# Designing a minibinder against a DUF7668 domain

The target is a DUF7668 domain-containing protein from an uncultured Deinococcus species, and the sequence shown may be just one of its domains. Its site combines several strands, a loop rich in charged residues and the end of the chain.

Target sequence: MSEVQGQAPAEIRRTVELLVHGDLLELINENLLHPQLLQITQTGQGGLPIIEKTIERYPGIMTMPPEEQFGHVTFYELRDRTTPGDVTQVILDLWFDEQVSDLSAIFETVPSRPDYGFRLSDVHVL

The starting binder has 65 residues and meets this site with two helices and their connecting loop.

Starting binder: MEELERRLRELDREIAALRARHDALLAQGRADRDEELAIKQELARARQEQARVKERIQEVERALQ

In silico complex, binder last:
Amino acid sequence: MSEVQGQAPAEIRRTVELLVHGDLLELINENLLHPQLLQITQTGQGGLPIIEKTIERYPGIMTMPPEEQFGHVTFYELRDRTTPGDVTQVILDLWFDEQVSDLSAIFETVPSRPDYGFRLSDVHVL
Amino acid sequence: MEELERRLRELDREIAALRARHDALLAQGRADRDEELAIKQELARARQEQARVKERIQEVERALQ
């Protein structure tokens, strides 16, 4: 099965812009978090506070990825046994001081909400 | 000090193997979401352990000065 590549949907660029500017509360206001990440954040048990601490460990300042990176994302299909339908995932490397890092933003579709597009599900070292 | 450096090399190899597994899983197409999550969790554990070992090496180096 061939990989699918293409232009990142607009909500992915917007999410990265907010991460770069450190406006994590606006991620909630603009409904850019995957429901699971939003729920954990709202309980106070993790979520965005953990993501913020993870980002703080990196030296330098987060900067926007090169425009080319948004034009050629890979769409990965994952099976979710708990829900009908596949989850589509995009993994986007984050950049600090205009240099790529091993930290990635991970975006997923929500199978129960096919109109949602992509939502930030994690920021994780890969 | 020798034991800590050996542990760091073991962790480097484990992380590289986990990264390779993650890449291979995603390349399959329609990969199992639970398996993908499990690999990321193992990576997080391995990287946290690596950070602790690096910190311990620095502490030992300072103590030897």

All structures and binding outcomes here are computed, and none has been tested experimentally. Each round changes the binder and compares the result with the incumbent, the best design so far.

## The binder's helices and connecting loop

Round 1. What do Arg19→Met in helix 1, Asp32→Glu in the loop and Arg47→Thr in helix 2 do together?

Prediction: They are predicted to weaken binding. The original residues hydrogen-bond to the backbone of target Leu126 and form salt bridges with target Arg81 and Asp102, respectively. The variant cannot be placed reliably, so its contacts are unknown and no single change can be blamed.

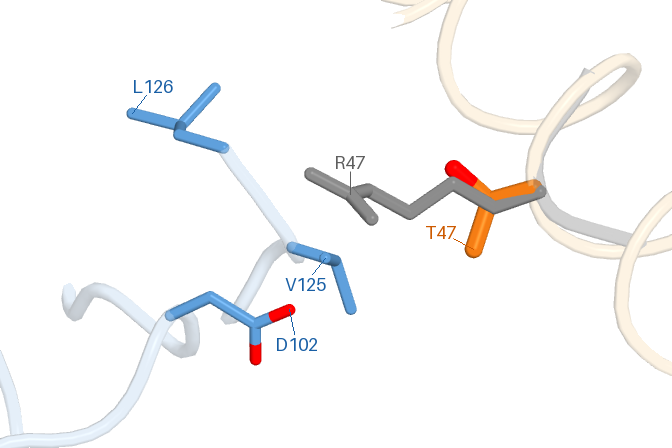
Arg47→Thr is shown near Asp102, Val125 and Leu126, with the old side chain gray, the new one orange and target residues blue. In every panel, a dashed line is a polar contact in that particular model; the text goes by what most predictions agree on, which may be fewer bonds.

Round 2. How does the binder fare with Leu26→Ile and Ala31→Gly?

Prediction: Weaker binding is expected, with no dependable pose. Leu26, in helix 1, rests against target Tyr76, while Ala31 makes backbone hydrogen bonds with target Glu77 and Arg79. Isoleucine branches closer to the backbone and glycine adds flexibility, so either might disturb this fit.

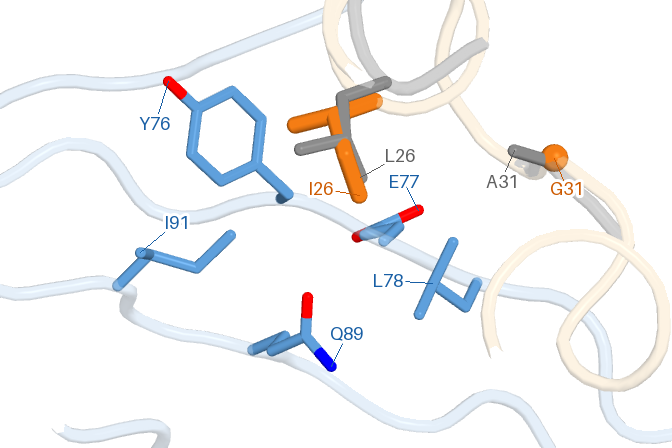
Leu26→Ile and Ala31→Gly appear with target Tyr76, Glu77 and Leu78.

Round 3. What happens with Arg47→Asp alone?

Prediction: This is predicted to weaken binding. Arg47 pairs with target Asp102 and touches target Val125. Reversing its charge forfeits that salt bridge, which this incumbent may depend on, though the variant's position is too uncertain to show what replaces it.

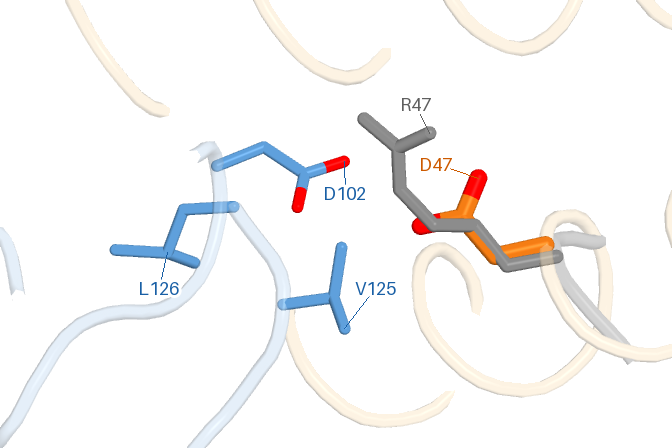
Arg47→Asp is drawn beside target Asp102, Val125 and Leu126.

Round 4. What follows from Gly29→Tyr, Lys40→Tyr and Arg47→Val?

Prediction: Modelled binding weakens. Gly29, in the loop, only grazes target Glu77, whereas Lys40, in helix 2, lies against target Ile106, His124 and Leu126. The changes add bulky rings and remove Arg47's charge, but without a trustworthy pose their effects cannot be separated.

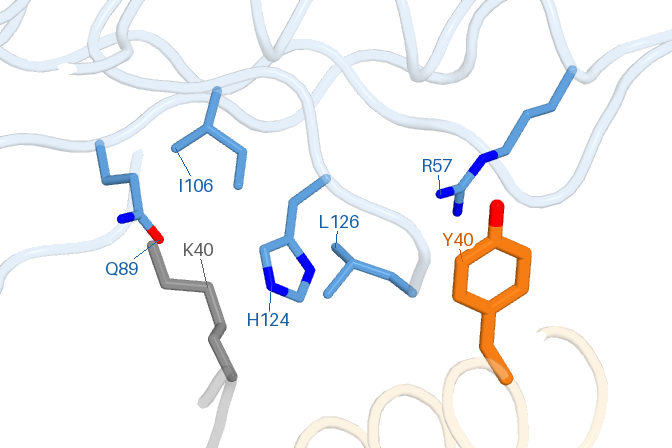
Lys40→Tyr is shown among target Ile106, His124 and Leu126.

Round 5. How do Arg19→Glu, Arg30→Glu and Arg33→Lys compare with the incumbent?

Prediction: The trio is predicted to weaken binding, and no convincing placement emerges. In the incumbent, loop residue Arg30 pairs with target Asp86, and Arg33, early in helix 2, with target Asp80 and Glu108. Lysine keeps the positive charge, so the charge reversals are the likelier suspects against this acidic surface.

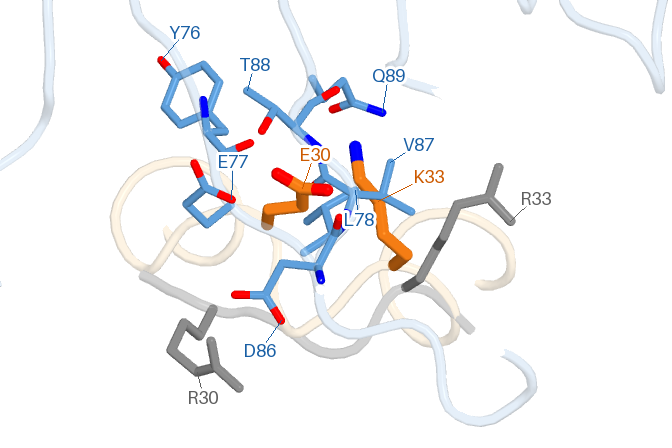
Arg33→Lys and Arg30→Glu appear with target Glu77, Leu78 and Asp86.

Round 6. What is the effect of Arg19→Asn, Arg30→Trp and Arg47→Leu?

Prediction: Binding is computed to weaken. Neutral side chains cannot keep the salt bridges to target Asp86 and Asp102, and asparagine may be too short to reach target Leu126. These remain inferences, since the variant's pose is unresolved.

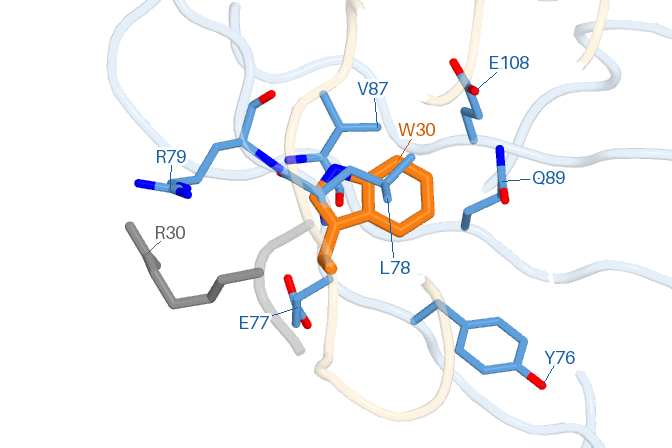
Arg30→Trp is drawn near target Glu77, Leu78 and Arg79.

## Helix 2 and the target's strands

Round 7. What comes of Asp32→Glu with Glu36→Asp?

Prediction: The pair is predicted to weaken binding, leaving no reliable pose. Asp32 pairs with target Arg81, while Glu36, in helix 2, sits near the like-charged target Glu108. Only side-chain lengths change, which could upset the salt bridge while leaving an acid at position 36.

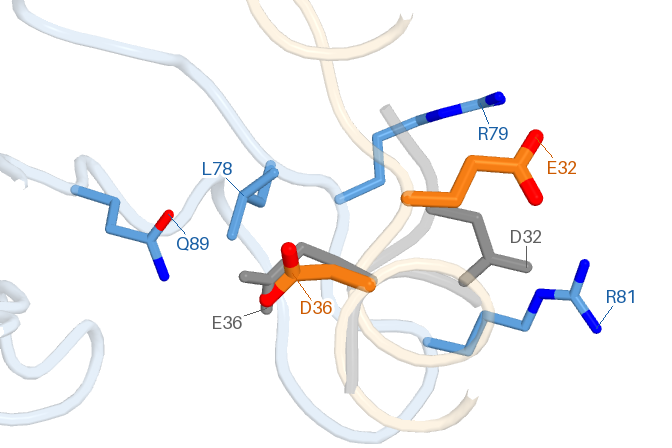
Glu36→Asp and Asp32→Glu are shown with target Leu78, Arg81 and Gln89.

Round 8. What does Glu36→Trp do by itself?

Prediction: It is predicted to strengthen binding greatly, and the variant becomes the incumbent. An acid close to target Glu108 gives way to a broad ring lying against target Leu78, Gln89 and Ile106. Relieving repulsion and covering this largely nonpolar patch probably both help. Binder Lys40 trades its contact with target Ile106 for a salt bridge to target Asp122, and binder Arg19 loses its packing against target Leu126 but keeps the hydrogen bond.

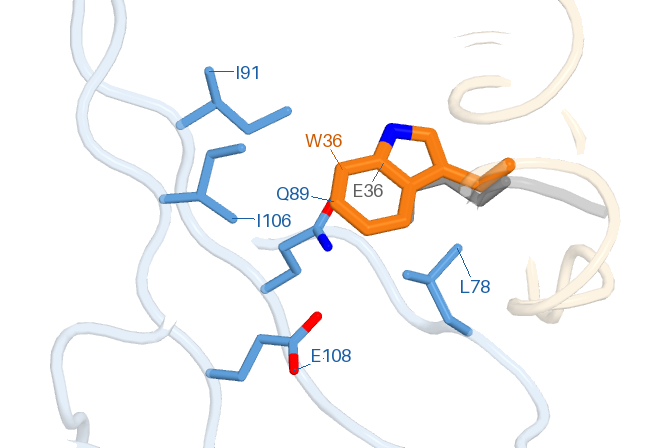
Glu36→Trp appears among target Leu78, Gln89, Ile106 and Glu108.

Round 9. Where do Gly29→Gln, Ala31→Leu and Lys40→Leu take the design?

Prediction: Much weaker binding is expected, and the binder cannot be positioned with confidence. Leu40 cannot keep the salt bridge to target Asp122. The other changes enlarge loop residues beside target Glu77 and might strain the backbone pairing there, but none is isolated.

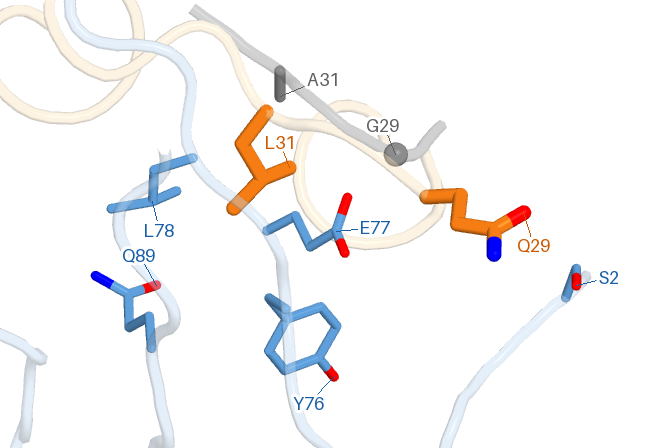
Ala31→Leu and Gly29→Gln are drawn with target Ser2, Glu77 and Leu78.

Round 10. What results from Arg19→Asn, His22→Asn and Arg30→Lys?

Prediction: They are predicted to weaken binding sharply. Arg19 and His22 both reach target Leu126 from helix 1, and smaller asparagines may leave it poorly held. Lysine preserves the charge that pairs with target Asp86. No credible pose is available to check this reading.

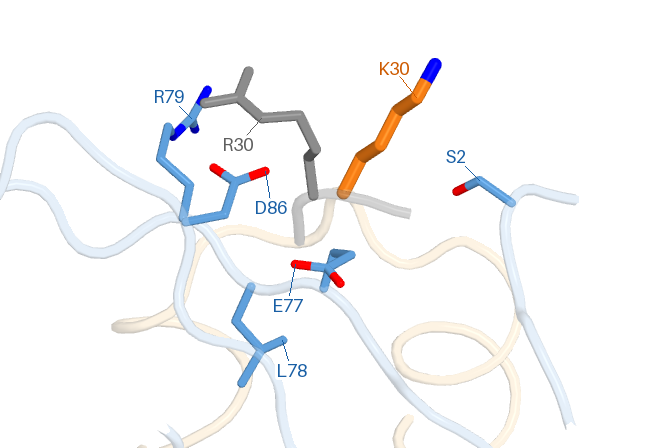
Arg30→Lys is shown beside target Glu77, Arg79 and Asp86.

Round 11. How does helix 2 respond to Arg33→Ala, Asp34→Asn and Leu43→Ala?

Prediction: Computed binding weakens severely, with no settled pose. Arg33 lies against target Leu78 and Asp80 and pairs with target Glu108, while Leu43 touches target Leu126. Alanine can replace little of this, so those changes seem likelier causes than the one at Asp34, which has no consistent partner.

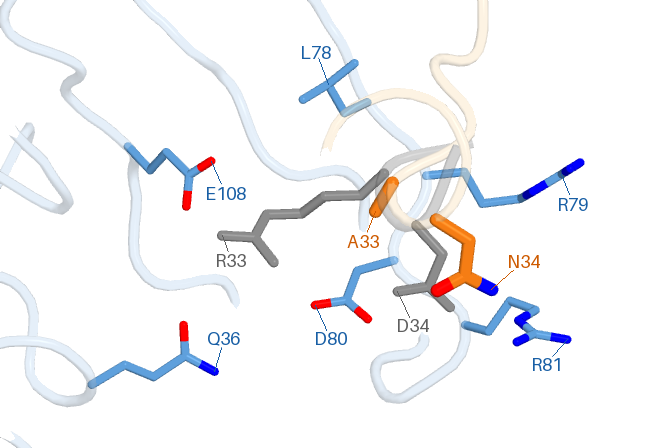
Arg33→Ala and Asp34→Asn appear near target Leu78, Asp80 and Glu108.

## The binder's loop and its neighbours

Round 12. What happens with Ala31→Pro alone?

Prediction: The change is predicted to weaken binding. Proline gains contact with target Leu78 and keeps the backbone hydrogen bond to target Arg79, but it has no amide hydrogen to donate, and the bond to target Glu77 disappears. Binder Arg30 also loses its backbone bond to Glu77. Here, the new packing apparently fails to repay those losses.

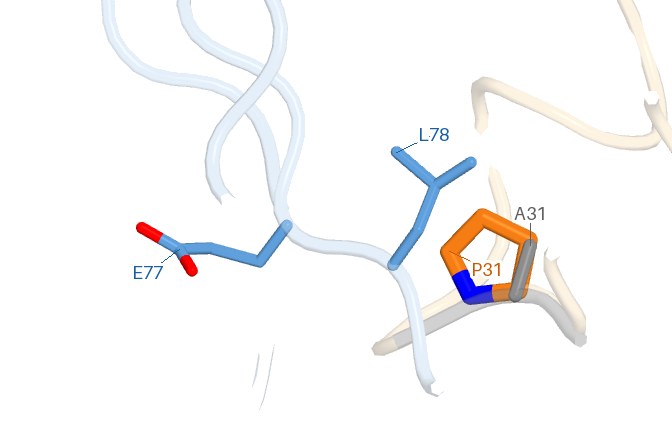
Ala31→Pro is drawn with target Glu77 and Leu78.

Round 13. What do Arg33→Lys and Lys40→Leu do as a pair?

Prediction: They are predicted to strengthen binding, and both carry forward. Lys33 loses contact with target Leu78 but keeps the backbone bond to target Arg79 and the salt bridge to target Glu108, adding another to target Asp80. Leu40 gives up target Asp122 yet still lies against target His124 and Leu126, which plausibly suit a nonpolar neighbour. Binder Arg19 packs against Leu126 again, and binder Ala27 gains a backbone hydrogen bond to target Ser2. Each change appeared earlier in a losing combination, and neither can take sole credit now.

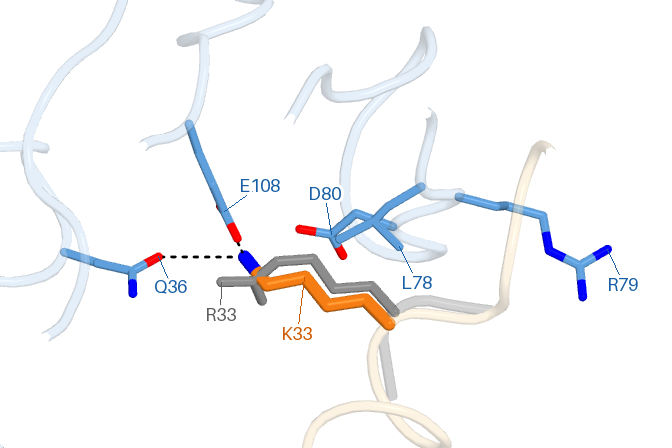
Arg33→Lys is shown with target Arg79, Asp80 and Glu108.

Round 14. What is the effect of Arg30→Lys on its own?

Prediction: Modelled binding is essentially unchanged, so the incumbent stays. Lysine retains the backbone bond to target Glu77 and the salt bridge to target Asp86. A like-charge approach to target Arg79 disappears, as does a hydrogen bond from binder Gly29 to target Ser2. Either positive side chain seems adequate.

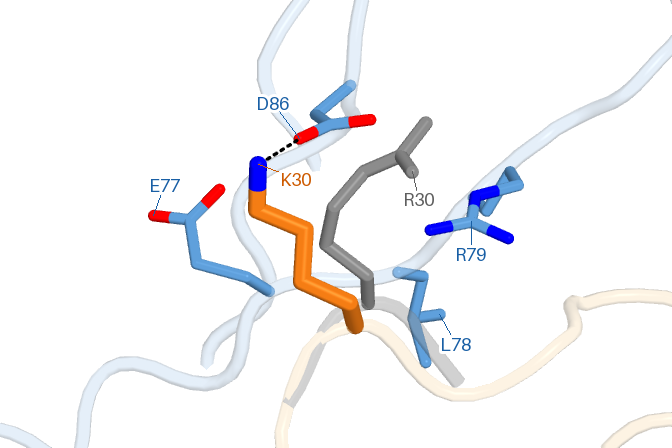
Arg30→Lys appears beside target Glu77, Arg79 and Asp86.

Round 15. How does Asp32→Glu fare alone?

Prediction: It is predicted to weaken binding drastically. Asp32 pairs with target Arg81, and although glutamate has the same charge, the variant has no dependable pose. Side-chain length or local backbone shape may be critical, but the contacts do not explain so large an effect.

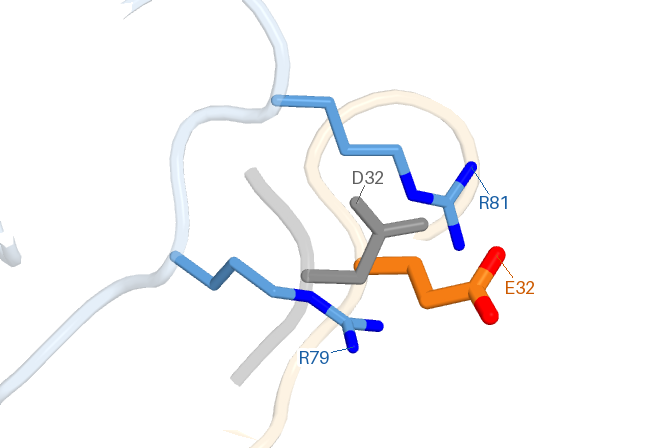
Asp32→Glu is drawn near target Arg79 and Arg81.

## Around the end of the target's chain

Round 16. What follows from Leu26→Met, Ala31→Pro and Arg47→Asp?

Prediction: Together they are predicted to strengthen binding, and all three enter the incumbent. Met26 keeps the contact with target Tyr76. Pro31 again touches target Leu78, at the cost of the loop's backbone bonds to target Glu77. Asp47 finds a salt bridge with target Arg57 and stays against target Val125, although it loses target Leu126 and sits near the like-charged target Asp102. Binder Arg19 takes over the pairing with Asp102, and binder Leu40 gains a backbone hydrogen bond to target His124.

Pro31 and Asp47 each lost when tried alone on earlier incumbents, so their value seems to depend on context. The exchange of charged partners may help, but no single change can be credited.

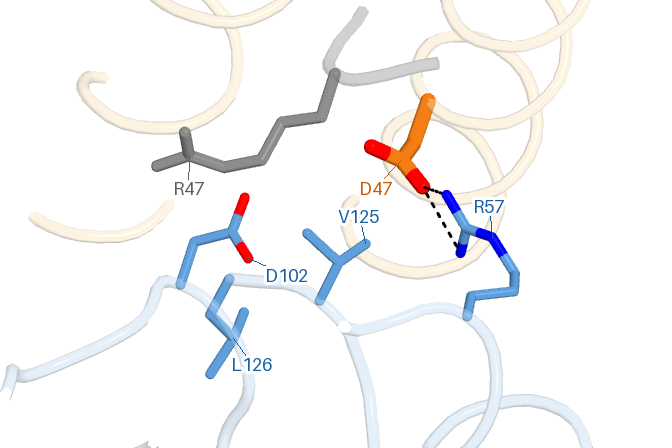
Arg47→Asp is shown with target Arg57, Asp102 and Val125.

Round 17. What comes of Asp32→Thr with Asp47→Ser?

Prediction: Weaker binding is expected. Thr32 loses the salt bridge to target Arg81 and only brushes target Arg79, while Ser47 keeps target Val125 but loses target Arg57. Binder Asp34 picks up Arg81 and binder Arg30 gains backbone hydrogen bonds, apparently without making up for the missing acids.

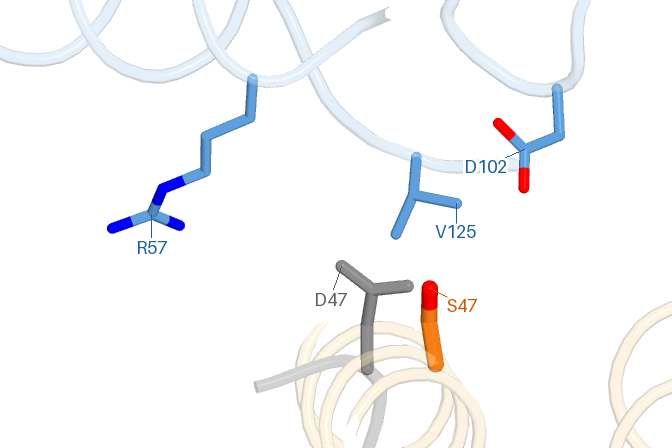
Asp47→Ser appears with target Arg57, Asp102 and Val125.

Round 18. How do Arg19→Lys, Leu43→Phe and Asp47→Asn compare with the incumbent?

Prediction: The set is predicted to weaken binding greatly. Lys19 makes only glancing contact with target Leu126, losing both the hydrogen bond to its backbone and the salt bridge to target Asp102. Phe43 touches Leu126 as leucine did, and Asn47 keeps target Val125 but not target Arg57. The lost polar contacts are the likeliest cause.

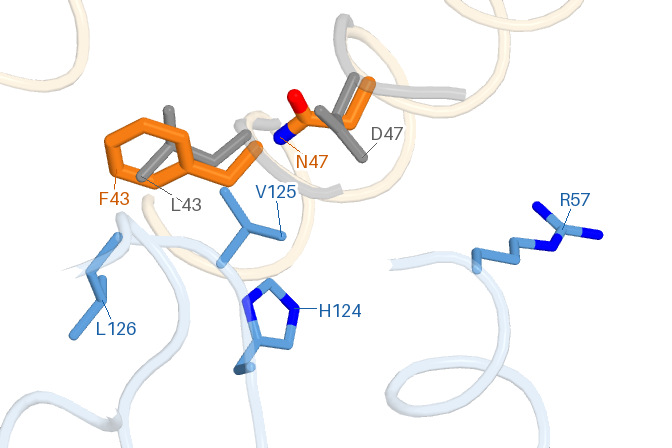
Asp47→Asn and Leu43→Phe are drawn near target Arg57, Val125 and Leu126.

## The whole interface

The best design comes from round 16 and is predicted to bind far more strongly than the start, with a confidently modelled interface. It carries Leu26→Met, Ala31→Pro, Arg33→Lys, Glu36→Trp, Lys40→Leu and Arg47→Asp.

Final binder: MEELERRLRELDREIAALRARHDALMAQGRPDKDEWLAILQELARADQEQARVKERIQEVERALQ

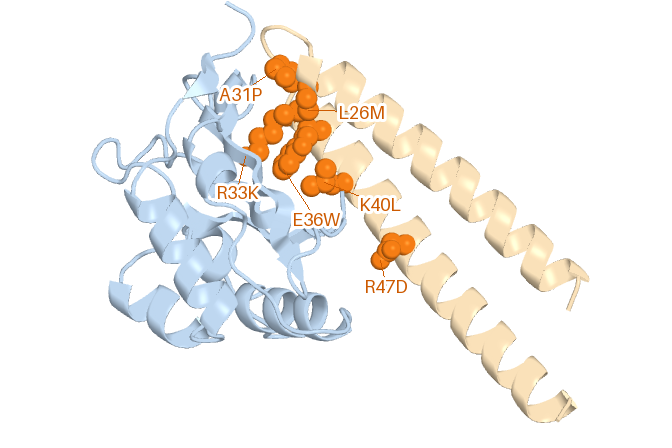
The final complex shows the target in pale blue, the binder in pale orange and the side chains that differ from the start as orange spheres.

The predictions most clearly favor a large aromatic side chain at binder position 36, covering target Leu78, Gln89 and Ile106. They also favor enclosing target Leu126 with binder Arg19, His22, Leu40 and Leu43, and keeping a nonpolar residue at position 26 against target Tyr76.

Around these contacts, they favor matched charges: arginine or lysine at binder position 30 for target Asp86, a positive residue at 33 for target Glu108, and aspartate specifically at 32 for target Arg81. Binder Asp47, facing target Arg57, and Pro31 are supported only in the final combination, where Arg19 pairs with target Asp102.

The modelling argues against an acid at position 36 and against lengthening Asp32. Replacing Arg19, or cutting positions 33 and 43 down to alanine, also looks risky, though those changes were only tried in combinations.